The target is UDP-N-acetylglucosamine:LPS N-acetylglucosamine transferase, a bacterial enzyme. The binder is a 72-residue minibinder.

Target sequence: MKKDIKICLVGSSGGHLTHLYLLKDFWEEYDRFWVTFDKDDANSVLEYEKKYYCYFPTNRNIKNLFKNTMLAIKVLKKEKPDLIISSGAAVAVPFFYIGKLFGAKTVYLEVFDRIDSPTLTGKLVKPVTDKFLVQWEELEKIYKNSKNIGGIF
Starting binder sequence: QPSREEVLDIFERRLKRRPYQPEELSFAEAYSPGPKSEEELEEELRRIRENPRLSAKTVKELMEEVLREIGL

Every structure and every change in binding described here was computed, not measured, so whether any of these designs really binds is unknown.

## Round 1: G34Q/I48M

Compared with the starting design, the first baseline, G34Q/I48M was predicted to enhance affinity for the target. Binder position 34 lies in a loop, and neither glycine nor glutamine held a steady contact there. Position 48 is on helix 3, where I48 had packed against target F112 and W136; M48 packed against F112 and D113. The whole pose also shifted, and binder R4 gained a hydrogen bond to the backbone of target F153. Position 48 stayed nonpolar, so the contacts there don't clearly explain the gain. Both substitutions were carried forward.

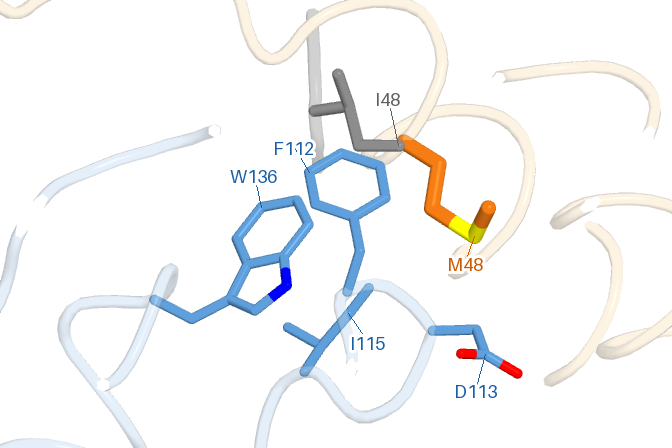
Close-up of I48M with target residues F112, D113, I115 and W136; the old side chain is gray, the new one orange and the target blue. In every panel, a dashed line is a polar contact in that particular model; the discussion ignores those that don't recur across predictions.

## Round 2: N51K

N51K, tested alone, was predicted to improve affinity for the target. Position 51 sits in the loop after helix 3. N51 had packed against target F112 and W136. K51 kept both contacts, reached G150 and G151, and formed a hydrogen bond to the backbone of Q135. Lysine's longer side chain, with its charged end, probably allowed that mix of packing and polar contact. The gain came despite lost packing on F153 by binder R4 and L8. K51 joined the baseline.

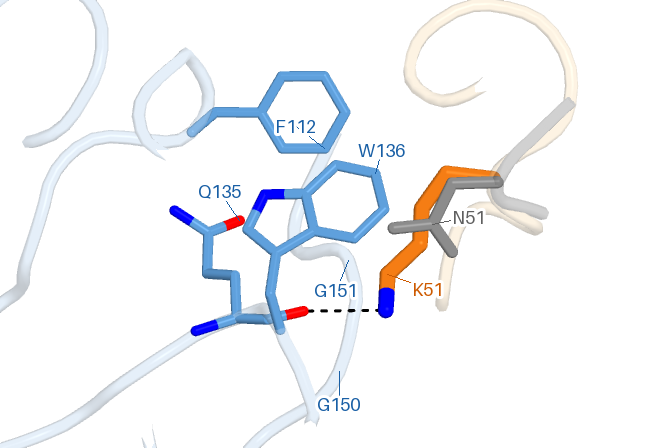
Close-up of N51K with target residues F112, Q135, W136, G150 and G151.

## Round 3: F11V/R47Y/K51Y

Applied to the baseline, F11V/R47Y/K51Y was predicted to disfavor binding. On helix 1, F11 had packed against target H19, F112, D113 and F153; the smaller V11 kept only D113. On helix 3, Y47 still packed on I115 and W136 but replaced R47's salt bridge to E138 with a hydrogen bond. Y51 kept W136 and lost K51's other contacts, including the bond to the Q135 backbone. Lost bulk and lost positive charge both plausibly contributed, in shares that can't be separated. The baseline stayed as it was.

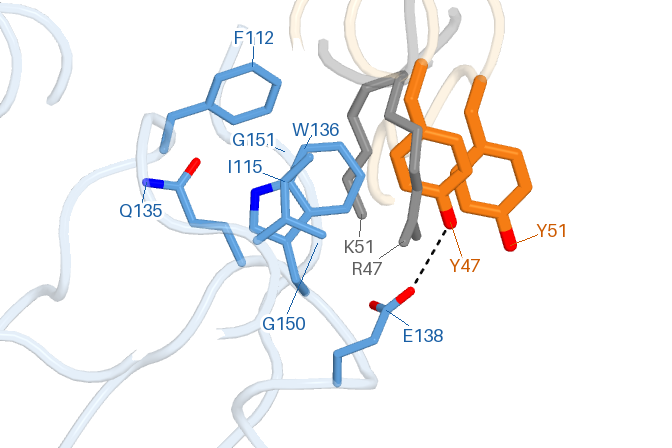
Close-up of R47Y and K51Y with target residues F112, I115, Q135, W136, E138, G150 and G151.

## Round 4: F11Y/E44D/M48V

Introduced into this binder, F11Y/E44D/M48V was predicted to be a neutral change for binding. Y11 held on to target F112 and D113 but let go of H19 and F153. On helix 3, D44 packed on I115 just as E44 had, and kept a negative charge near the target's own D116. V48 retained F112 and W136 while losing D113. Each new residue resembled the old one in character, which may be why little changed overall. None was carried forward.

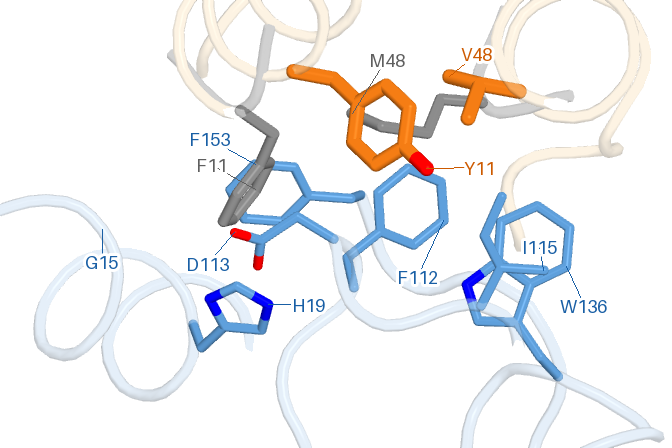
Close-up of F11Y and M48V with target residues G15, H19, F112, D113, I115, W136 and F153.

## Round 5: A56S

The A56S variant's affinity for the target was estimated to be close to that of the baseline. Position 56 is on helix 4, where A56 had packed on target D25; S56 held no steady contact. Elsewhere, binder R4 and L8 regained packing on F153, while K51 and L54 lost theirs on G151. With only a tiny side chain changed, the site itself probably contributes little. The baseline kept A56.

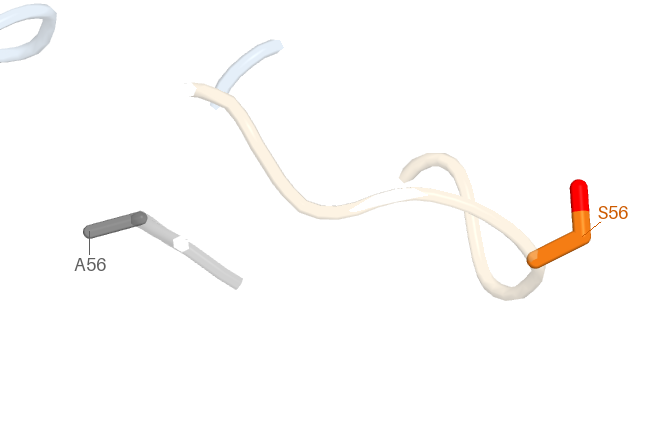
Close-up of A56S, with the old binder laid onto the new pose; no target residue is close enough to be drawn.

## Round 6: E23S/M48A/E65W

With E23S/M48A/E65W installed, the binder was expected to prove equivalent to the baseline. Loop residue E23 had only grazed target K39 and N59, and S23 grazed N59 alone. A48 kept M48's packing on F112 but lost D113 and W136. On helix 4, W65 gave up E65's salt bridge with K147 and packed against K131 and K147 instead. That broad aromatic surface may have made up for some of the losses. The three substitutions were set aside.

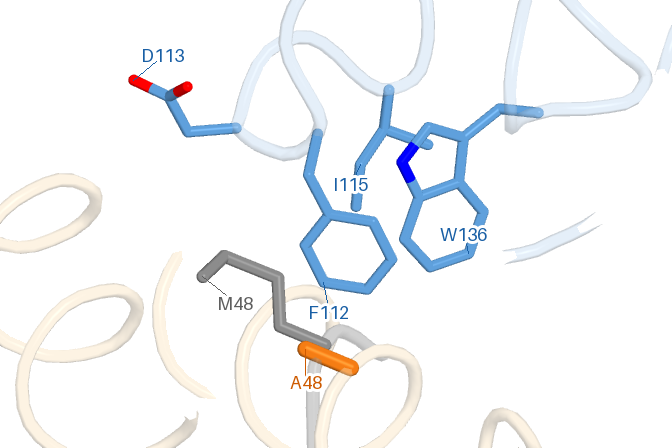
Close-up of M48A with target residues F112, D113, I115 and W136.

## Round 7: I10M/F27Q

Compared with the baseline, I10M/F27Q was predicted to preserve affinity for the target. On helix 1, I10 had only brushed target G15 and T18, whereas M10 packed against both. On helix 2, F27 had packed on L120, and the polar Q27 found no steady contact. The modest gain at 10 may have offset the loss at 27, though the pair was never split. Neither was carried forward.

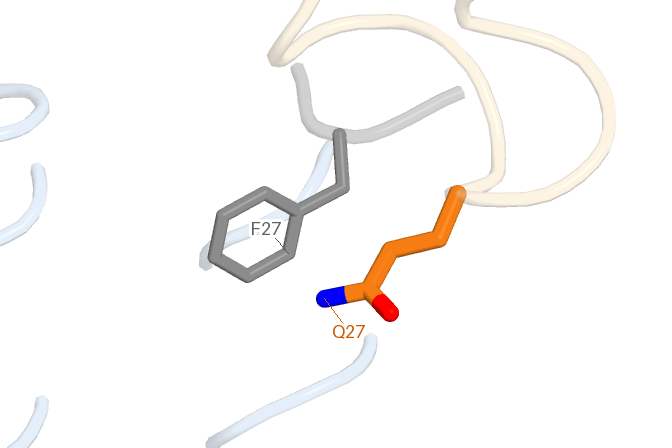
Close-up of F27Q, with the old binder laid onto the new pose; no target residue is close enough to be drawn.

## Round 8: A30L/L72I

A30L/L72I was predicted to leave affinity for the target as it was. A30, on helix 2, had no steady contact, and L30 merely grazed target R60. At the binder's last residue, L72 had packed on D82, L83 and K105, with a hydrogen bond from its backbone to K3. I72 kept L83 and K105, picked up I5, and lost D82 and the K3 bond. Leucine and isoleucine are equally greasy and equal in size, which fits the small effect. The baseline was unchanged.

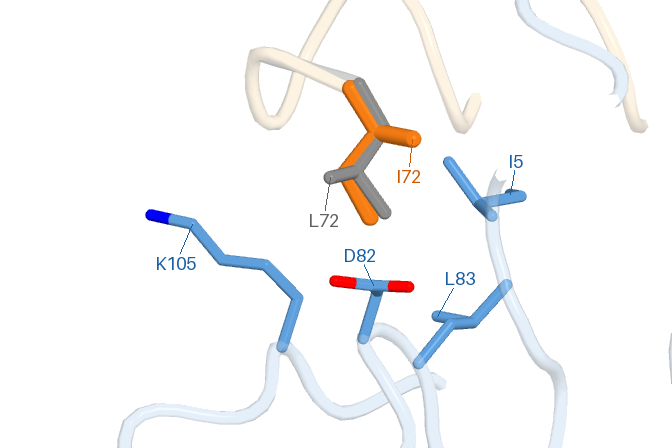
Close-up of L72I with target residues I5, D82, L83 and K105.

## Round 9: E44N/R53G

Applied to the baseline, E44N/R53G was predicted to favor binding. N44 still packed on target I115, but without E44's negative charge close to D116. In the loop before helix 4, G53 gave up R53's packing on F153 and its hydrogen bond to the F153 backbone. Binder R4 and L8 packed on F153 in this model, and F11 on T18. Relief of the charge clash at 44 is a plausible reason, but the pair was not separated. Both substitutions entered the baseline.

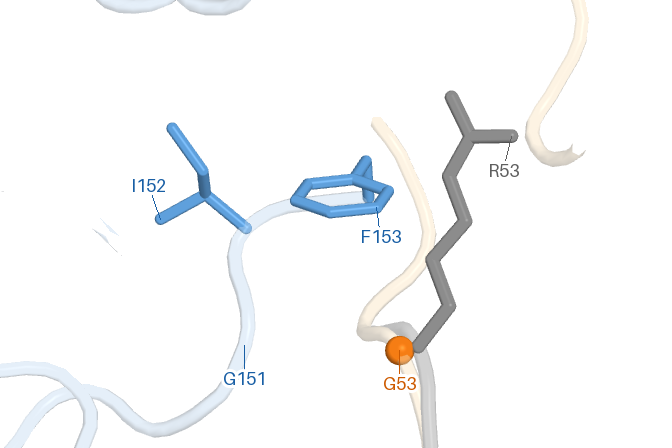
Close-up of R53G with target residues G151, I152 and F153.

## Round 10: L54F/E69T

Introduced into this binder, L54F/E69T was predicted to be a setback for binding. Loop residue L54 had shared a backbone-to-backbone hydrogen bond with target G151; F54 packed on G151 and I152 but lost that bond. On helix 4, E69 had formed salt bridges with K131 and K147, and T69 only packed on K131. Removing a negative charge that faced two lysines probably hurt, though F54 may share the blame. The baseline kept L54 and E69.

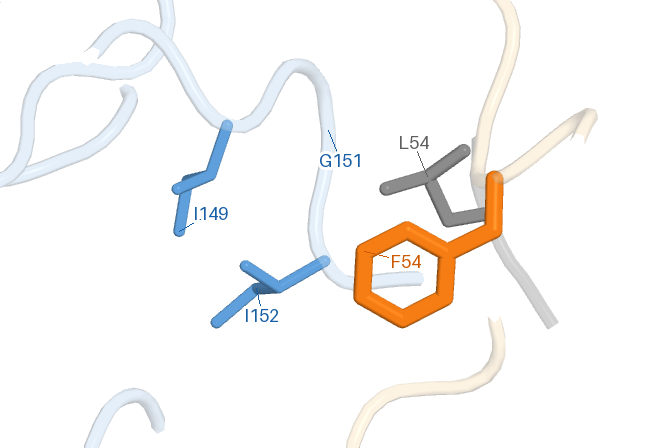
Close-up of L54F with target residues I149, G151 and I152.

## Round 11: F11Y/E40A

The F11Y/E40A variant's affinity for the target was estimated to be lower than that of the baseline. Y11 gained a hydrogen bond to target H19 and kept its packing on H19, F112, D113 and F153, but lost G15 and T18. On helix 3, E40 had placed a negative charge near D116, and A40 had no steady contact. Losing that charge might have been expected to help, so the contacts don't settle the result. Neither was carried forward.

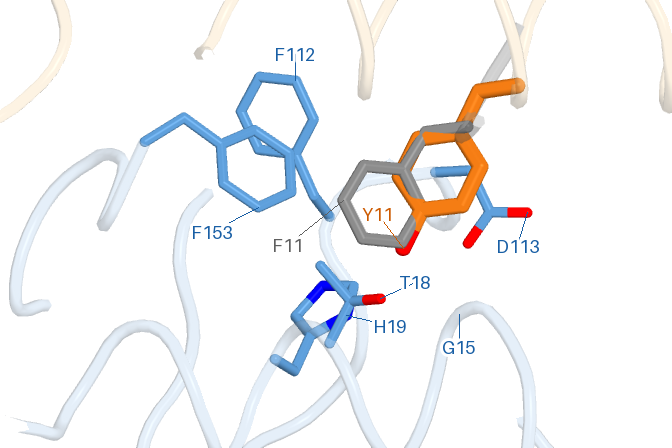
Close-up of F11Y with target residues G15, T18, H19, F112, D113 and F153.

## Round 12: P19Y/N44K/L54V

With P19Y/N44K/L54V installed, the binder was expected to prove superior to the baseline. Neither P19 nor Y19, on helix 1, had a steady contact. K44 kept N44's packing on target I115 and added a salt bridge with D116. V54 preserved L54's backbone bond with G151. Binder R18 also gained a salt bridge with D113. The new pairing of opposite charges at 44 is a likely contributor, though not an isolated one. All three were carried forward.

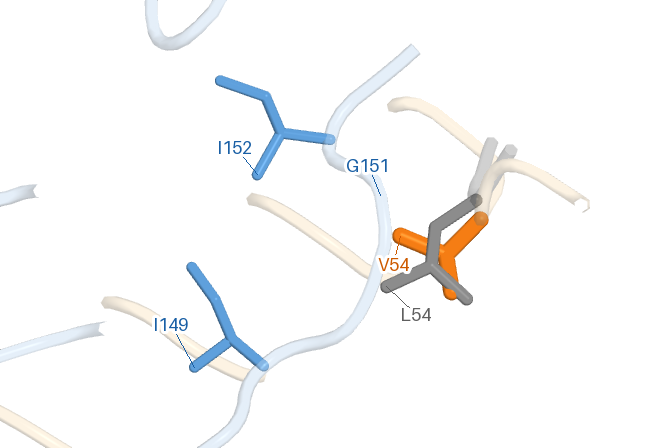
Close-up of L54V with target residues I149, G151 and I152.

## Round 13: M48R/A56L

Compared with the baseline, M48R/A56L was predicted to reduce affinity for the target by a large margin. R48 packed on target F112, D113 and I115 and bonded to the D113 backbone, but lost W136. A56 had only grazed D25, and L56 held nothing steady. Binder R14 also lost its packing on G15 and D113. A charged side chain may suit this largely nonpolar patch poorly, but the bulkier L56 could also be at fault. The baseline stayed put.

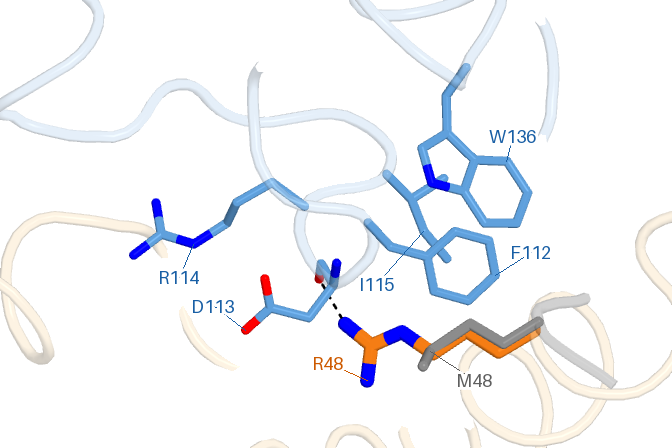
Close-up of M48R with target residues F112, D113, R114, I115 and W136.

## Round 14: R4Y/R14Y

R4Y/R14Y was predicted to weaken affinity for the target. Both positions are on helix 1. Y4 still packed on target F153 but lost R4's hydrogen bond to its backbone. Y14 packed on G15 and D113 and bonded to the G15 backbone, yet R14's salt bridge with D113 was gone. Tyrosine lacks arginine's positive charge, a probable reason for the decline. Both arginines remained in the baseline.

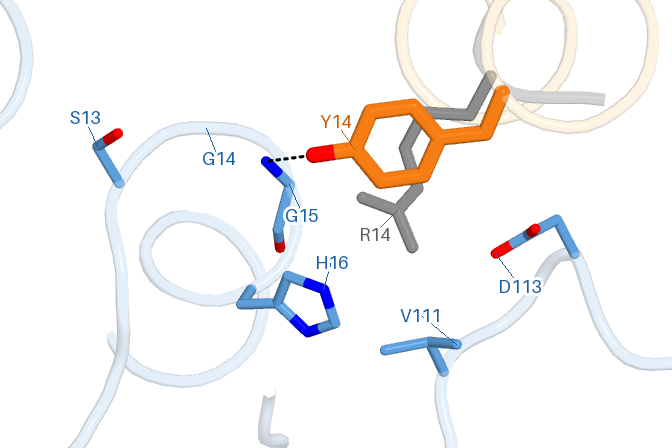
Close-up of R14Y with target residues S13, G14, G15, H16, V111 and D113.

## Round 15: M48L

Applied to the baseline, M48L was predicted to be binding-neutral. L48 kept all of M48's packing, on target F112, D113 and W136, and added I115. Binder R14 lost its packing on G15. Swapping one nonpolar side chain for another of similar size plausibly explains the small effect. M48 was retained.

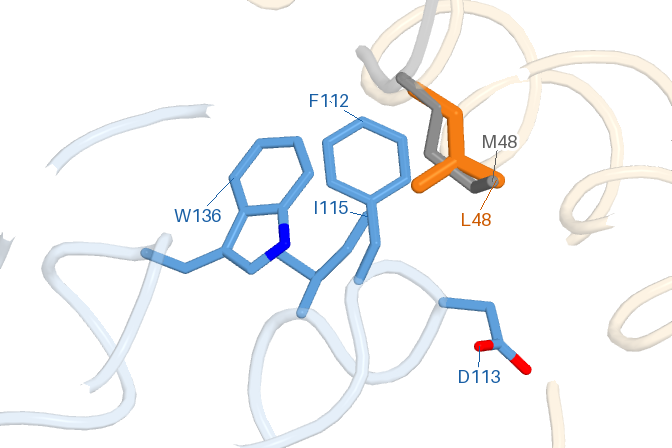
Close-up of M48L with target residues F112, D113, I115 and W136.

## Round 16: F11M/R18Q/K51R

Introduced into this binder, F11M/R18Q/K51R was predicted to be a setback for binding. M11 lost F11's packing on target T18 and F153. On helix 1, Q18 formed hydrogen bonds with D113 and R114 but not R18's salt bridge with D113. R51 kept the bond to the Q135 backbone and lost only G150. The missing charge pair at 18 and the missing aromatic ring at 11 are both candidates. The baseline was left unchanged.

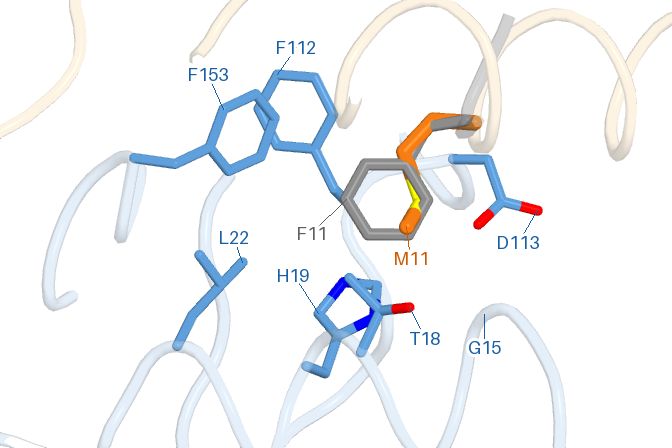
Close-up of F11M with target residues G15, T18, H19, L22, F112, D113 and F153.

## The final design

The best design was therefore the one reached in round 12, carrying P19Y, G34Q, E44K, I48M, N51K, R53G and L54V. Its affinity was predicted to be far higher than the starting design's.

Final binder sequence: QPSREEVLDIFERRLKRRYYQPEELSFAEAYSPQPKSEEELEEKLRRMREKPGVSAKTVKELMEEVLREIGL

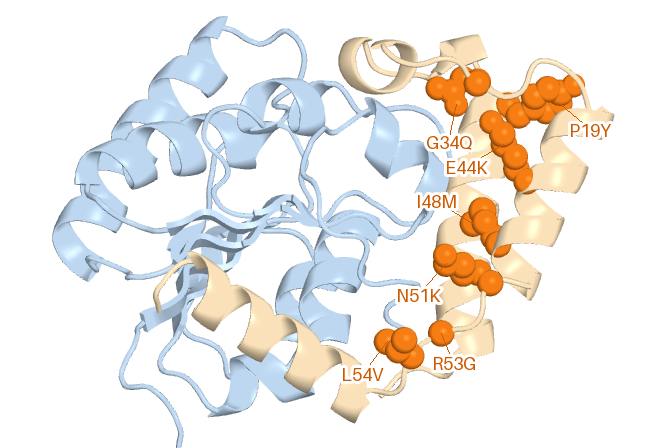
The whole final complex, with the target in pale blue, the binder in pale orange and the side chains that differ from the start as orange spheres.

## What this target wants from a binder

The predictions favor a lysine at 51, the clearest lesson because N51K was tested alone. It packs near target F112 and W136 while bonding to the Q135 backbone. Tyrosine and arginine there appeared only in losing groups.

At 44, beside target D116, they favor losing the negative charge and then adding a positive one, though other substitutions came along each time. Opposite charges also look worth keeping at R14 and R18, facing D113, and at E69, facing K131 and K147. Each was replaced only in a losing group.

Position 11 seems to want phenylalanine: valine, methionine and tyrosine never improved on it, though tyrosine was once neutral in company. Position 48 accepts several nonpolar side chains, with leucine neutral on its own; arginine is best avoided, with the caveat that A56L accompanied it. At 54, valine kept the backbone bond to G151 and phenylalanine did not, so a modest nonpolar residue looks safer.

Helix 4 also supplies M63, V66 and I70, which pack on the target in the final model but were never varied, so their importance remains untested.